Nanobody substitutions at a helix and strand site on HypA

This site asks a binder to satisfy two kinds of chemistry at once. A strand offers backbone groups that need hydrogen-bond partners, while the helix beside it offers mostly nonpolar surface, with charged side chains nearby. The target is the bacterial hydrogenase maturation factor HypA, and the binder is a nanobody. Nothing here is measured in a lab: structures are predicted, and each effect is called from a computed interface score.

Target sequence: MHEWALAETIIKTSINLTQEKNLSRVKEVYLKIGEIQQIDLEVFDFALKELSKGTILENAKFNFEMFPALLHCNSCGYQWSYKDSLDKLSGEEKEAIHFIPETIHVYIRCPKCGSPDFDIKEGRGVWIKDIK

Starting nanobody: QVQLVESGGGLVQAGGSLRLSCAASRSTFTVDVMGWYRQAPGKQRELVADIKSDGSTNYADSVKGRFTIARDNAKNTAYLQMNSLKPEDTAVYYCNARLLGPVNVILWGQGTQVTVSS

A model of the two together, with the target as the first chain:
């Protein structure tokens, strides 16, 4: 859903960074994507390619690296992987989280104490790792 | 232009000290984390130390008690004071910064050679 807006921001930022590196053409862009973002990579890649047309990024290859999400319970201090929680959910619950990411606090609980009060310690955001 | 300007380094006798500095030259980004990684010949790049904007630090076990990292948020500059240097500290030291903005960006410096002779 938000893949196009994010892609536009990535393209704009990448162009600015390219100018600052004095590159005449961009061959590759390396992106690091947090697991929590739940980005549909096929849609995201398509949007990046479309939005790069007519820019210095035209025909650049976009490389994606996913990084894991870690959760931290505010009640008992336990840390666990988001993937472990997600794997225990039904397909309907996974789809609900995909559509409305804020619902992770509805369906996911600390596996140690059962608290819904947890933070996402890692696994947020999209990072431009390098441009070549 | 957003880039990292590194200075310091060089050749020093074992037991000596060096101070590295790294400045983010110009940025519309918020500088979240600054730090150093090092790479010796034939080895993988490893974290040495980093520092967040709130002053919290993280050190590799191999340098605890000998190296101190600090930052000047007004200048977007980090400093690595390296004391009691050992030949094992010989490496290229790379400044690294994590910048927060409309999207996030990871920057690396060009690298600074540190050589510790016995």

Numbering is sequential along each chain and follows no antibody scheme. The nanobody's CDR3 loop, which includes positions 98 to 106, lies against the target's helix around Thr9 to Leu17 and its strand from Val126 to Lys129. Every substitution is in the nanobody, and each variant is compared with the working design, the best one up to that point.

The first variant is p.Asn104Asp. Asn104 forms backbone hydrogen bonds with target Val126 and Ile128 and rests against Trp127. The modelled interaction gets much weaker, and no reliable pose emerges. Aspartate has nearly the same shape, so the likely cost is its charge, or the loss of the side-chain amide's hydrogen-bond donor.

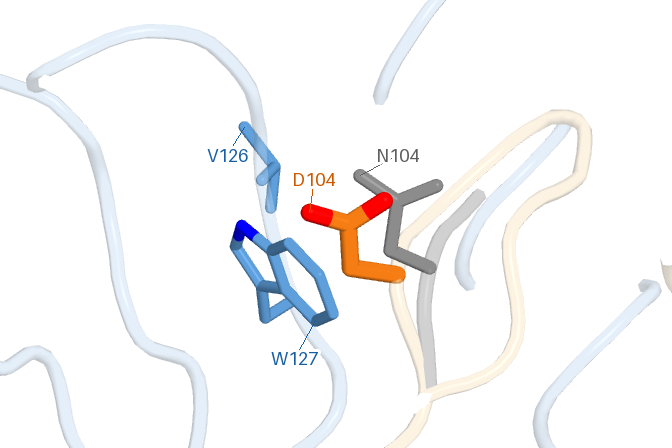
The p.Asn104Asp variant laid onto the working design's pose by target Val126 and Trp127, with the old side chain gray, the new one orange and target residues blue. Only one of the repeated predictions is pictured each time, with dashes for its possible hydrogen bonds; the text counts only contacts that most of the models share.

In p.Phe29Tyr + p.Leu100Lys, the CDR1 phenylalanine being replaced only grazes target Thr13, while the leucine lies against Trp127. The variant comes out behind in the prediction and cannot be placed with confidence. Lysine may be a poorer cover for the tryptophan ring, though the pair does not separate the two effects.

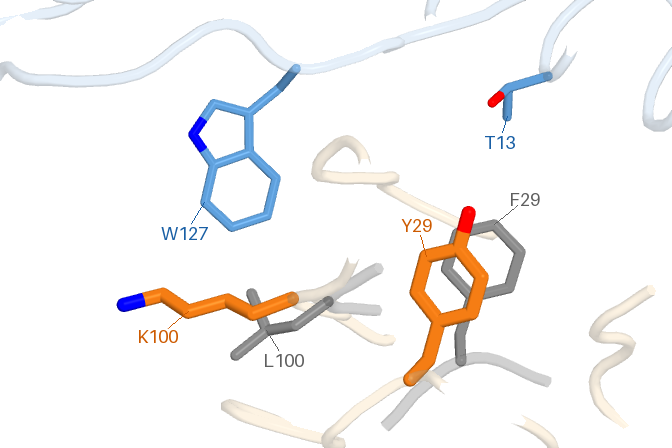
Close-up of p.Phe29Tyr + p.Leu100Lys with target Thr13 and Trp127.

Next, p.Asn104Asp + p.Ile106Arg changes both residues that pair with the target strand. Ile106 lies on target Trp127 and shares backbone hydrogen bonding with Ile128. The modelled interface deteriorates sharply, leaving no dependable pose. Asp104 does this alone, so all that can be said of arginine is that it offers no rescue.

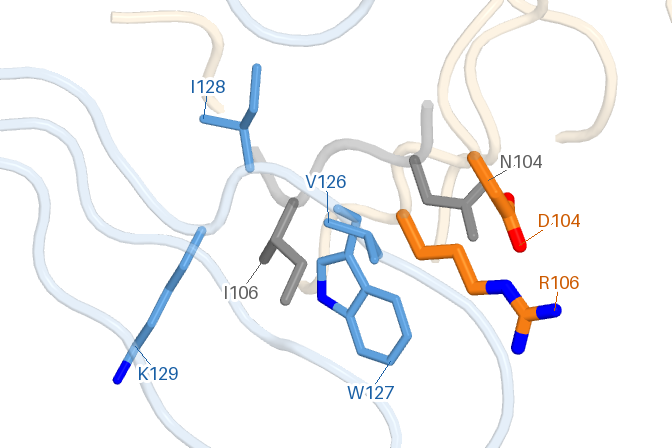
The p.Asn104Asp + p.Ile106Arg variant laid onto the working design's pose along target Val126 to Lys129.

The variant p.Phe29Tyr + p.Arg98Asn revisits the light contact with target Thr13 and replaces an arginine that leans on Trp127, close to the like charge of target Lys32. It is level by the score and is not kept. Tyr29 still brushes Thr13, and Asn98 keeps the tryptophan contact without the repulsion. Tyrosine seems tolerated, which points to Lys100 as the earlier liability.

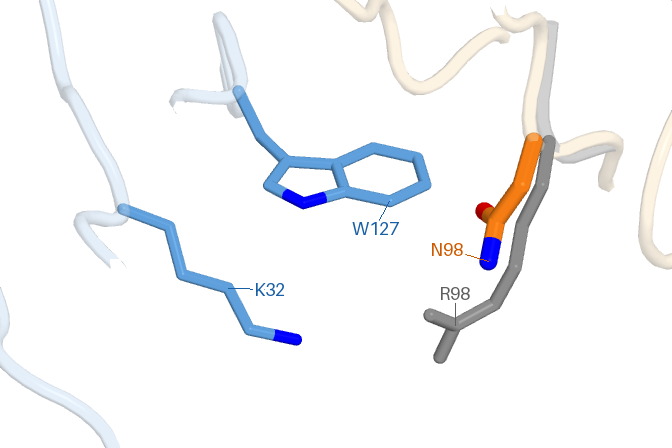
Close-up of p.Arg98Asn with target Lys32 and Trp127.

On the helix side, p.Pro102Phe + p.Val105Ile replaces a proline that scarcely reaches target Thr9 and a valine that touches Leu17 and Ile128. The modelled interaction gets stronger, and this becomes the working design. Phe102 lies against target Leu6 and Thr9, while Ile105 meets Thr13 and Leu17. Wider nonpolar coverage of the helix probably helps, but neither substitution can claim the gain alone.

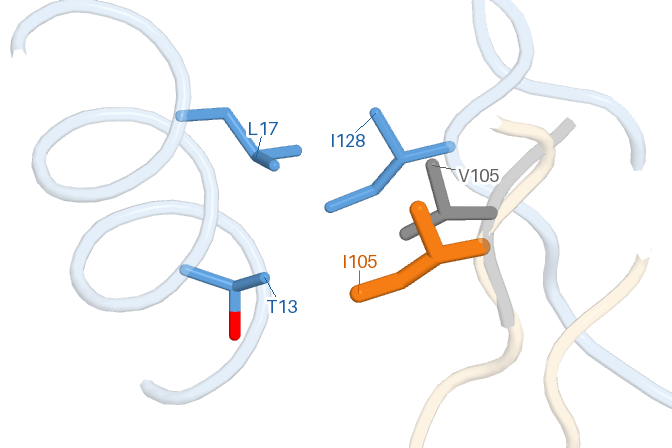
Close-up of p.Val105Ile with target Thr13, Leu17 and Ile128.

Both residues changed in p.Arg98Ser + p.Ile106Trp sit against target Trp127, and Ile106 now also touches Lys129 while keeping its backbone link to Ile128. The variant is far inferior by the score, with no trustworthy pose. A bulky indole may crowd the strand pairing, or serine may leave too little against the target's ring.

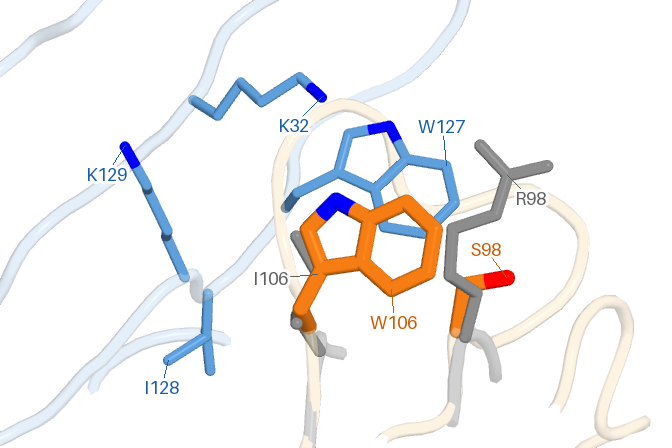
The p.Arg98Ser + p.Ile106Trp variant laid onto the working design's pose near target Lys32, Trp127, Ile128 and Lys129.

The single substitution p.Phe102Trp enlarges the ring that rests on target Leu6 and Thr9. It comes out far behind in the prediction, which no longer settles on a pose. The space beside the helix seems to accept a phenyl ring but not the wider, differently shaped indole.

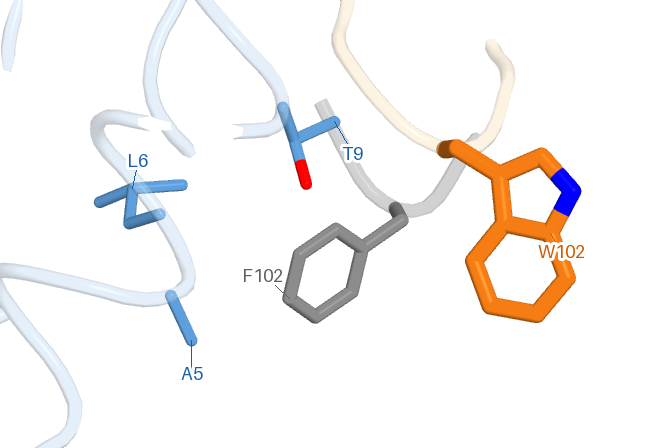
Close-up of p.Phe102Trp with target Ala5, Leu6 and Thr9.

With p.Leu100Lys + p.Asn104Pro, two side chains on target Trp127 are replaced, including the asparagine whose backbone bonds to Val126 and Ile128. The modelled interaction gets much weaker, and the placement is uncertain. Proline has no backbone NH to donate, which would plausibly disrupt strand pairing, and Lys100 is already suspect.

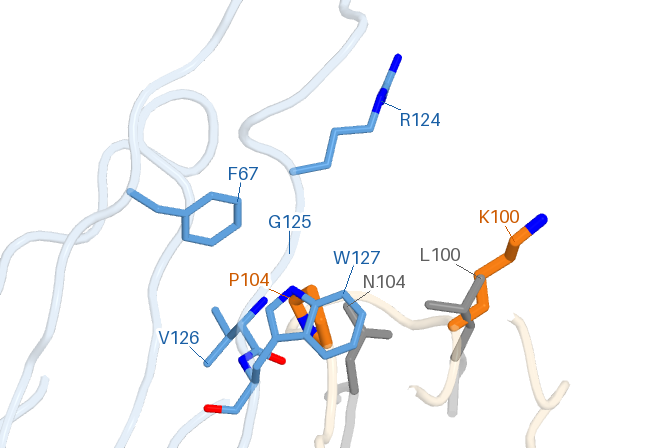
The p.Leu100Lys + p.Asn104Pro variant laid onto the working design's pose near target Gly125, Val126 and Trp127.

A charge reversal, p.Arg98Glu, replaces the arginine that contacts target Trp127. The modelled interface improves, and Glu98 joins the working design. It touches the same tryptophan and forms no salt bridge, so the contacts do not explain the gain. A negative charge may suit the neighbourhood of target Lys32 and Lys129, which could also be why neutral asparagine brought no evident benefit.

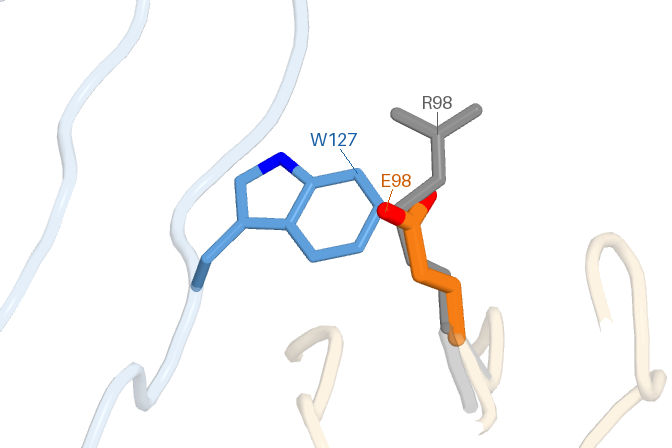
Close-up of p.Arg98Glu with target Trp127.

In p.Val103Phe + p.Asn104Pro, the strand-pairing asparagine changes along with a valine tucked among target Thr9, Ile10 and Ile128, between helix and strand. The result is greatly inferior by the score and has no convincing pose. Phenylalanine may overfill that groove, but proline's missing NH could account for the loss by itself.

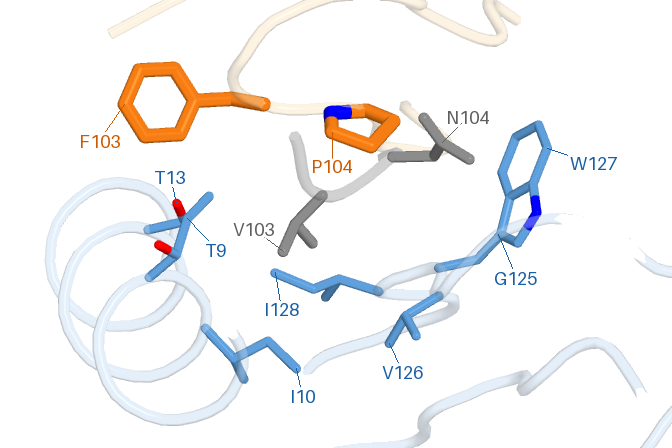
The p.Val103Phe + p.Asn104Pro variant laid onto the working design's pose near target Thr9, Ile10, Val126 and Ile128.

The variant p.Asn104Val puts a small, branched, nonpolar side chain where asparagine touches target Trp127 and pairs with Val126 and Ile128. The modelled interface deteriorates severely, and no pose is well supported. Valine is uncharged and generally suits strands, so charge cannot be the whole story here. The neutral amide may help hold the loop's shape, although the contacts do not show this.

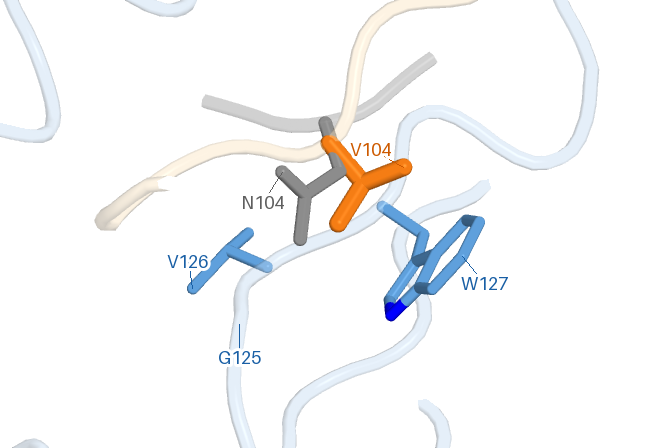
Close-up of p.Asn104Val with target Gly125, Val126 and Trp127.

Then p.Val103Pro alters only the residue nestled against target Thr9, Ile10 and Ile128. It falls far behind in the prediction, without a reliable placement. Proline is close to valine in size, so the probable cause is a constrained backbone immediately before the segment that pairs with the target.

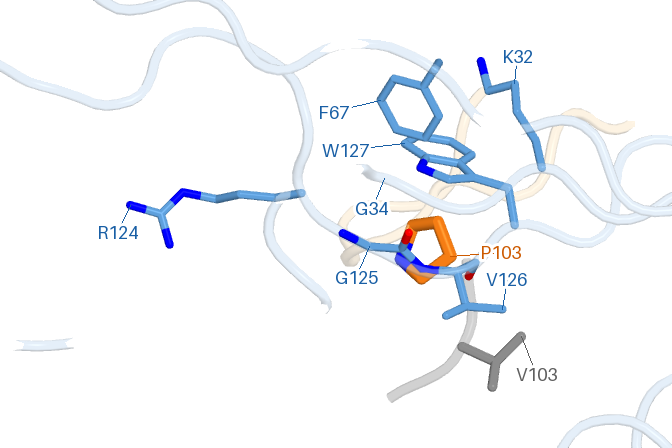
The p.Val103Pro variant laid onto the working design's pose near target Arg124, Gly125, Val126 and Trp127.

In p.Leu100Glu + p.Asn104Ala, both original side chains contact target Trp127, and the asparagine's backbone bonds to Val126 and Ile128. The modelled interaction gets far weaker, with the pose left unresolved. Alanine removes the amide and glutamate puts a charge where leucine covered the ring, so either could be responsible.

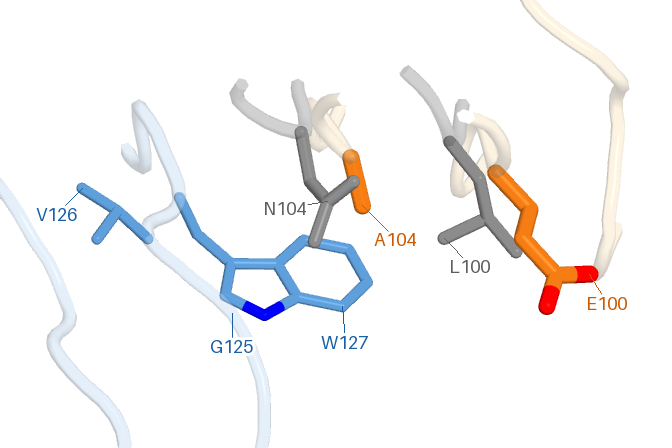
The p.Leu100Glu + p.Asn104Ala variant laid onto the working design's pose near target Gly125, Val126 and Trp127.

The pair p.Met34Leu + p.Val103Ile changes a CDR1 methionine with no consistent target contact and the valine on target Thr9, Ile10 and Ile128. It is superior by the score, and both substitutions are carried forward. Leu34 also stays clear of the target, while Ile103 keeps valine's partners and adds Thr13. Elsewhere, nanobody Arg26 gains a salt bridge to target Glu20, and Ile105 loses touch with Leu17. The extra carbon may fill the groove better, though an indirect effect of Leu34 is also possible.

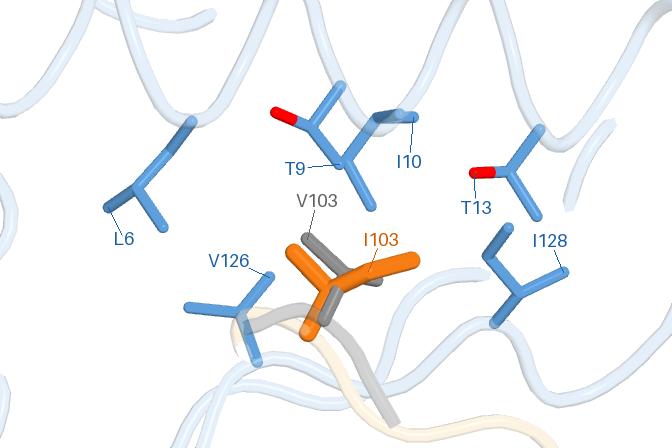
Close-up of p.Val103Ile with target Thr9, Ile10, Thr13 and Ile128.

The variant p.Phe102Pro + p.Ile103Val restores two starting residues. Phe102 at this stage covers target Ala5, Leu6 and Thr9, and Ile103 meets Thr9, Ile10, Thr13 and Ile128. The modelled interface deteriorates. Pro102 only skims Thr9, whereas Val103 retains all of isoleucine's partners and Ile105 regains target Leu17. The lost phenyl contact therefore looks like the main cost.

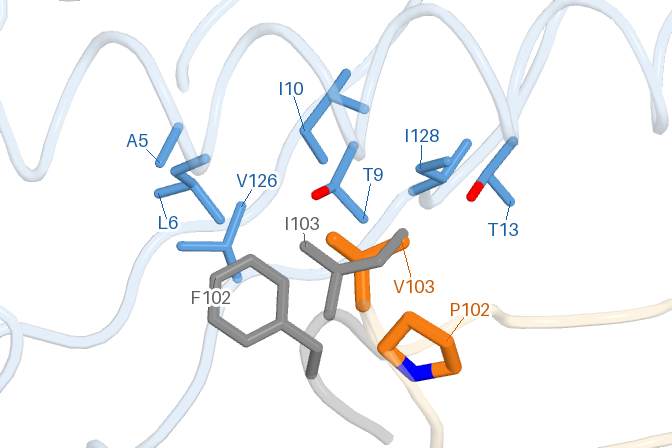
Close-up of p.Phe102Pro + p.Ile103Val with target Ala5, Leu6, Thr9, Ile10, Thr13 and Ile128.

Next, p.Glu98Leu + p.Leu100Asn replaces two side chains that press on target Trp127. The variant comes out far behind in the prediction. Leu98 maintains its contact, but Asn100 hardly reaches the ring. A leucine at 98 apparently cannot stand in for the one at 100, and losing the negative charge may add to the penalty.

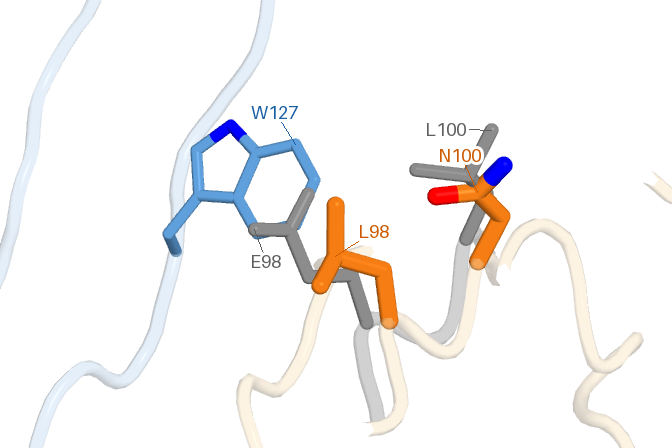
Close-up of p.Glu98Leu + p.Leu100Asn with target Trp127.

In p.Ile103Tyr + p.Ile106Asp, one isoleucine comes from the groove lined by target Thr9, Ile10, Thr13 and Ile128. The other lies on Trp127 and Lys129 and bonds through its backbone to Ile128. The modelled interaction gets much weaker, and no credible pose remains. Tyrosine may be too large for the groove, and aspartate is a poor strand former with little nonpolar surface, even with a lysine nearby.

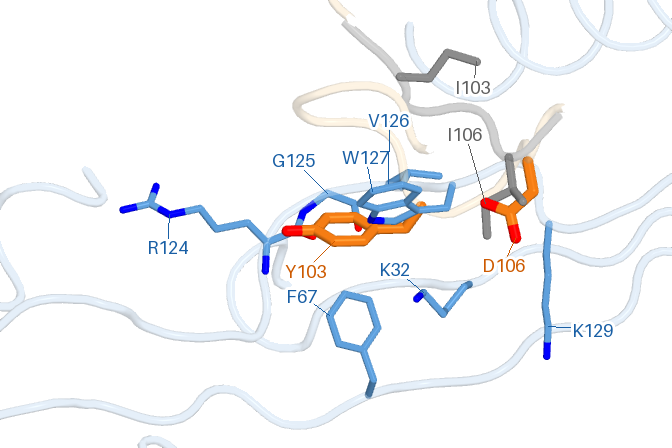
The p.Ile103Tyr + p.Ile106Asp variant laid onto the working design's pose near target Val126, Trp127 and Lys129.

The pair p.Glu98Ile + p.Phe102Ile replaces the glutamate on target Trp127 and the ring on Ala5, Leu6 and Thr9. It is inferior by the score. Ile98 still contacts the tryptophan, but Ile102 just brushes Thr9. Nanobody Val2 gains a backbone hydrogen bond to target Asn16 and joins Ile105 against Leu17, while the bridge from Arg26 to target Glu20 disappears. Isoleucine probably lacks phenylalanine's reach, though the lost charge at 98 may matter too.

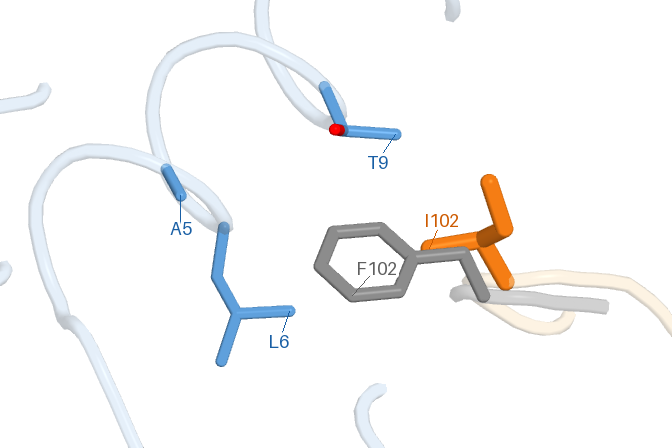
Close-up of p.Phe102Ile with target Ala5, Leu6 and Thr9.

The best design overall carries p.Met34Leu + p.Arg98Glu + p.Pro102Phe + p.Val103Ile + p.Val105Ile. It comes out far ahead of the starting nanobody in the prediction, with a confidently modelled interface.

Final nanobody: QVQLVESGGGLVQAGGSLRLSCAASRSTFTVDVLGWYRQAPGKQRELVADIKSDGSTNYADSVKGRFTIARDNAKNTAYLQMNSLKPEDTAVYYCNAELLGFINIILWGQGTQVTVSS

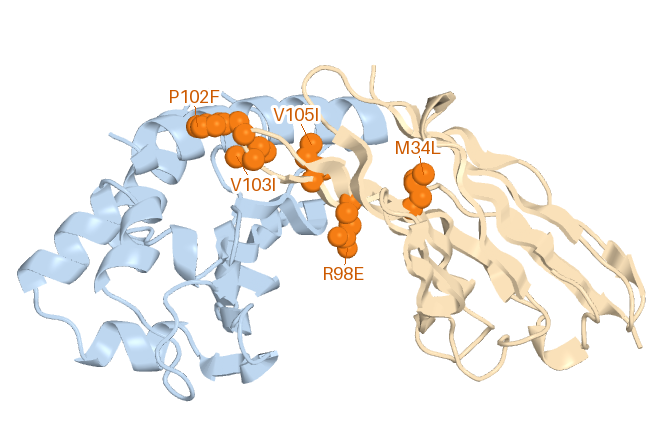
The whole final complex, with the target pale blue, the nanobody pale orange and side chains that differ from the start as orange spheres.

Against this target, the predictions favor a CDR3 that pairs with the strand through Asn104 and Ile106 and covers target Trp127 with those residues, Leu100 and Glu98. On the helix they favor a phenyl ring at 102 over target Ala5, Leu6 and Thr9, and a branched aliphatic residue at 103 in the groove by Ile10 and Ile128. Isoleucine serves at both 103 and 105, though neither is tested alone. Position 98 accepts some variety, with glutamate preferred to arginine, and nanobody Arg26 supplies a modelled salt bridge to target Glu20.

The predictions argue most directly against aspartate or valine at 104, proline at 103 and tryptophan at 102. With less certainty, because the evidence comes from pairs, they also disfavor other replacements of Asn104, polar or charged residues at 100, aromatic rings at 103, and charged or bulky residues at 106.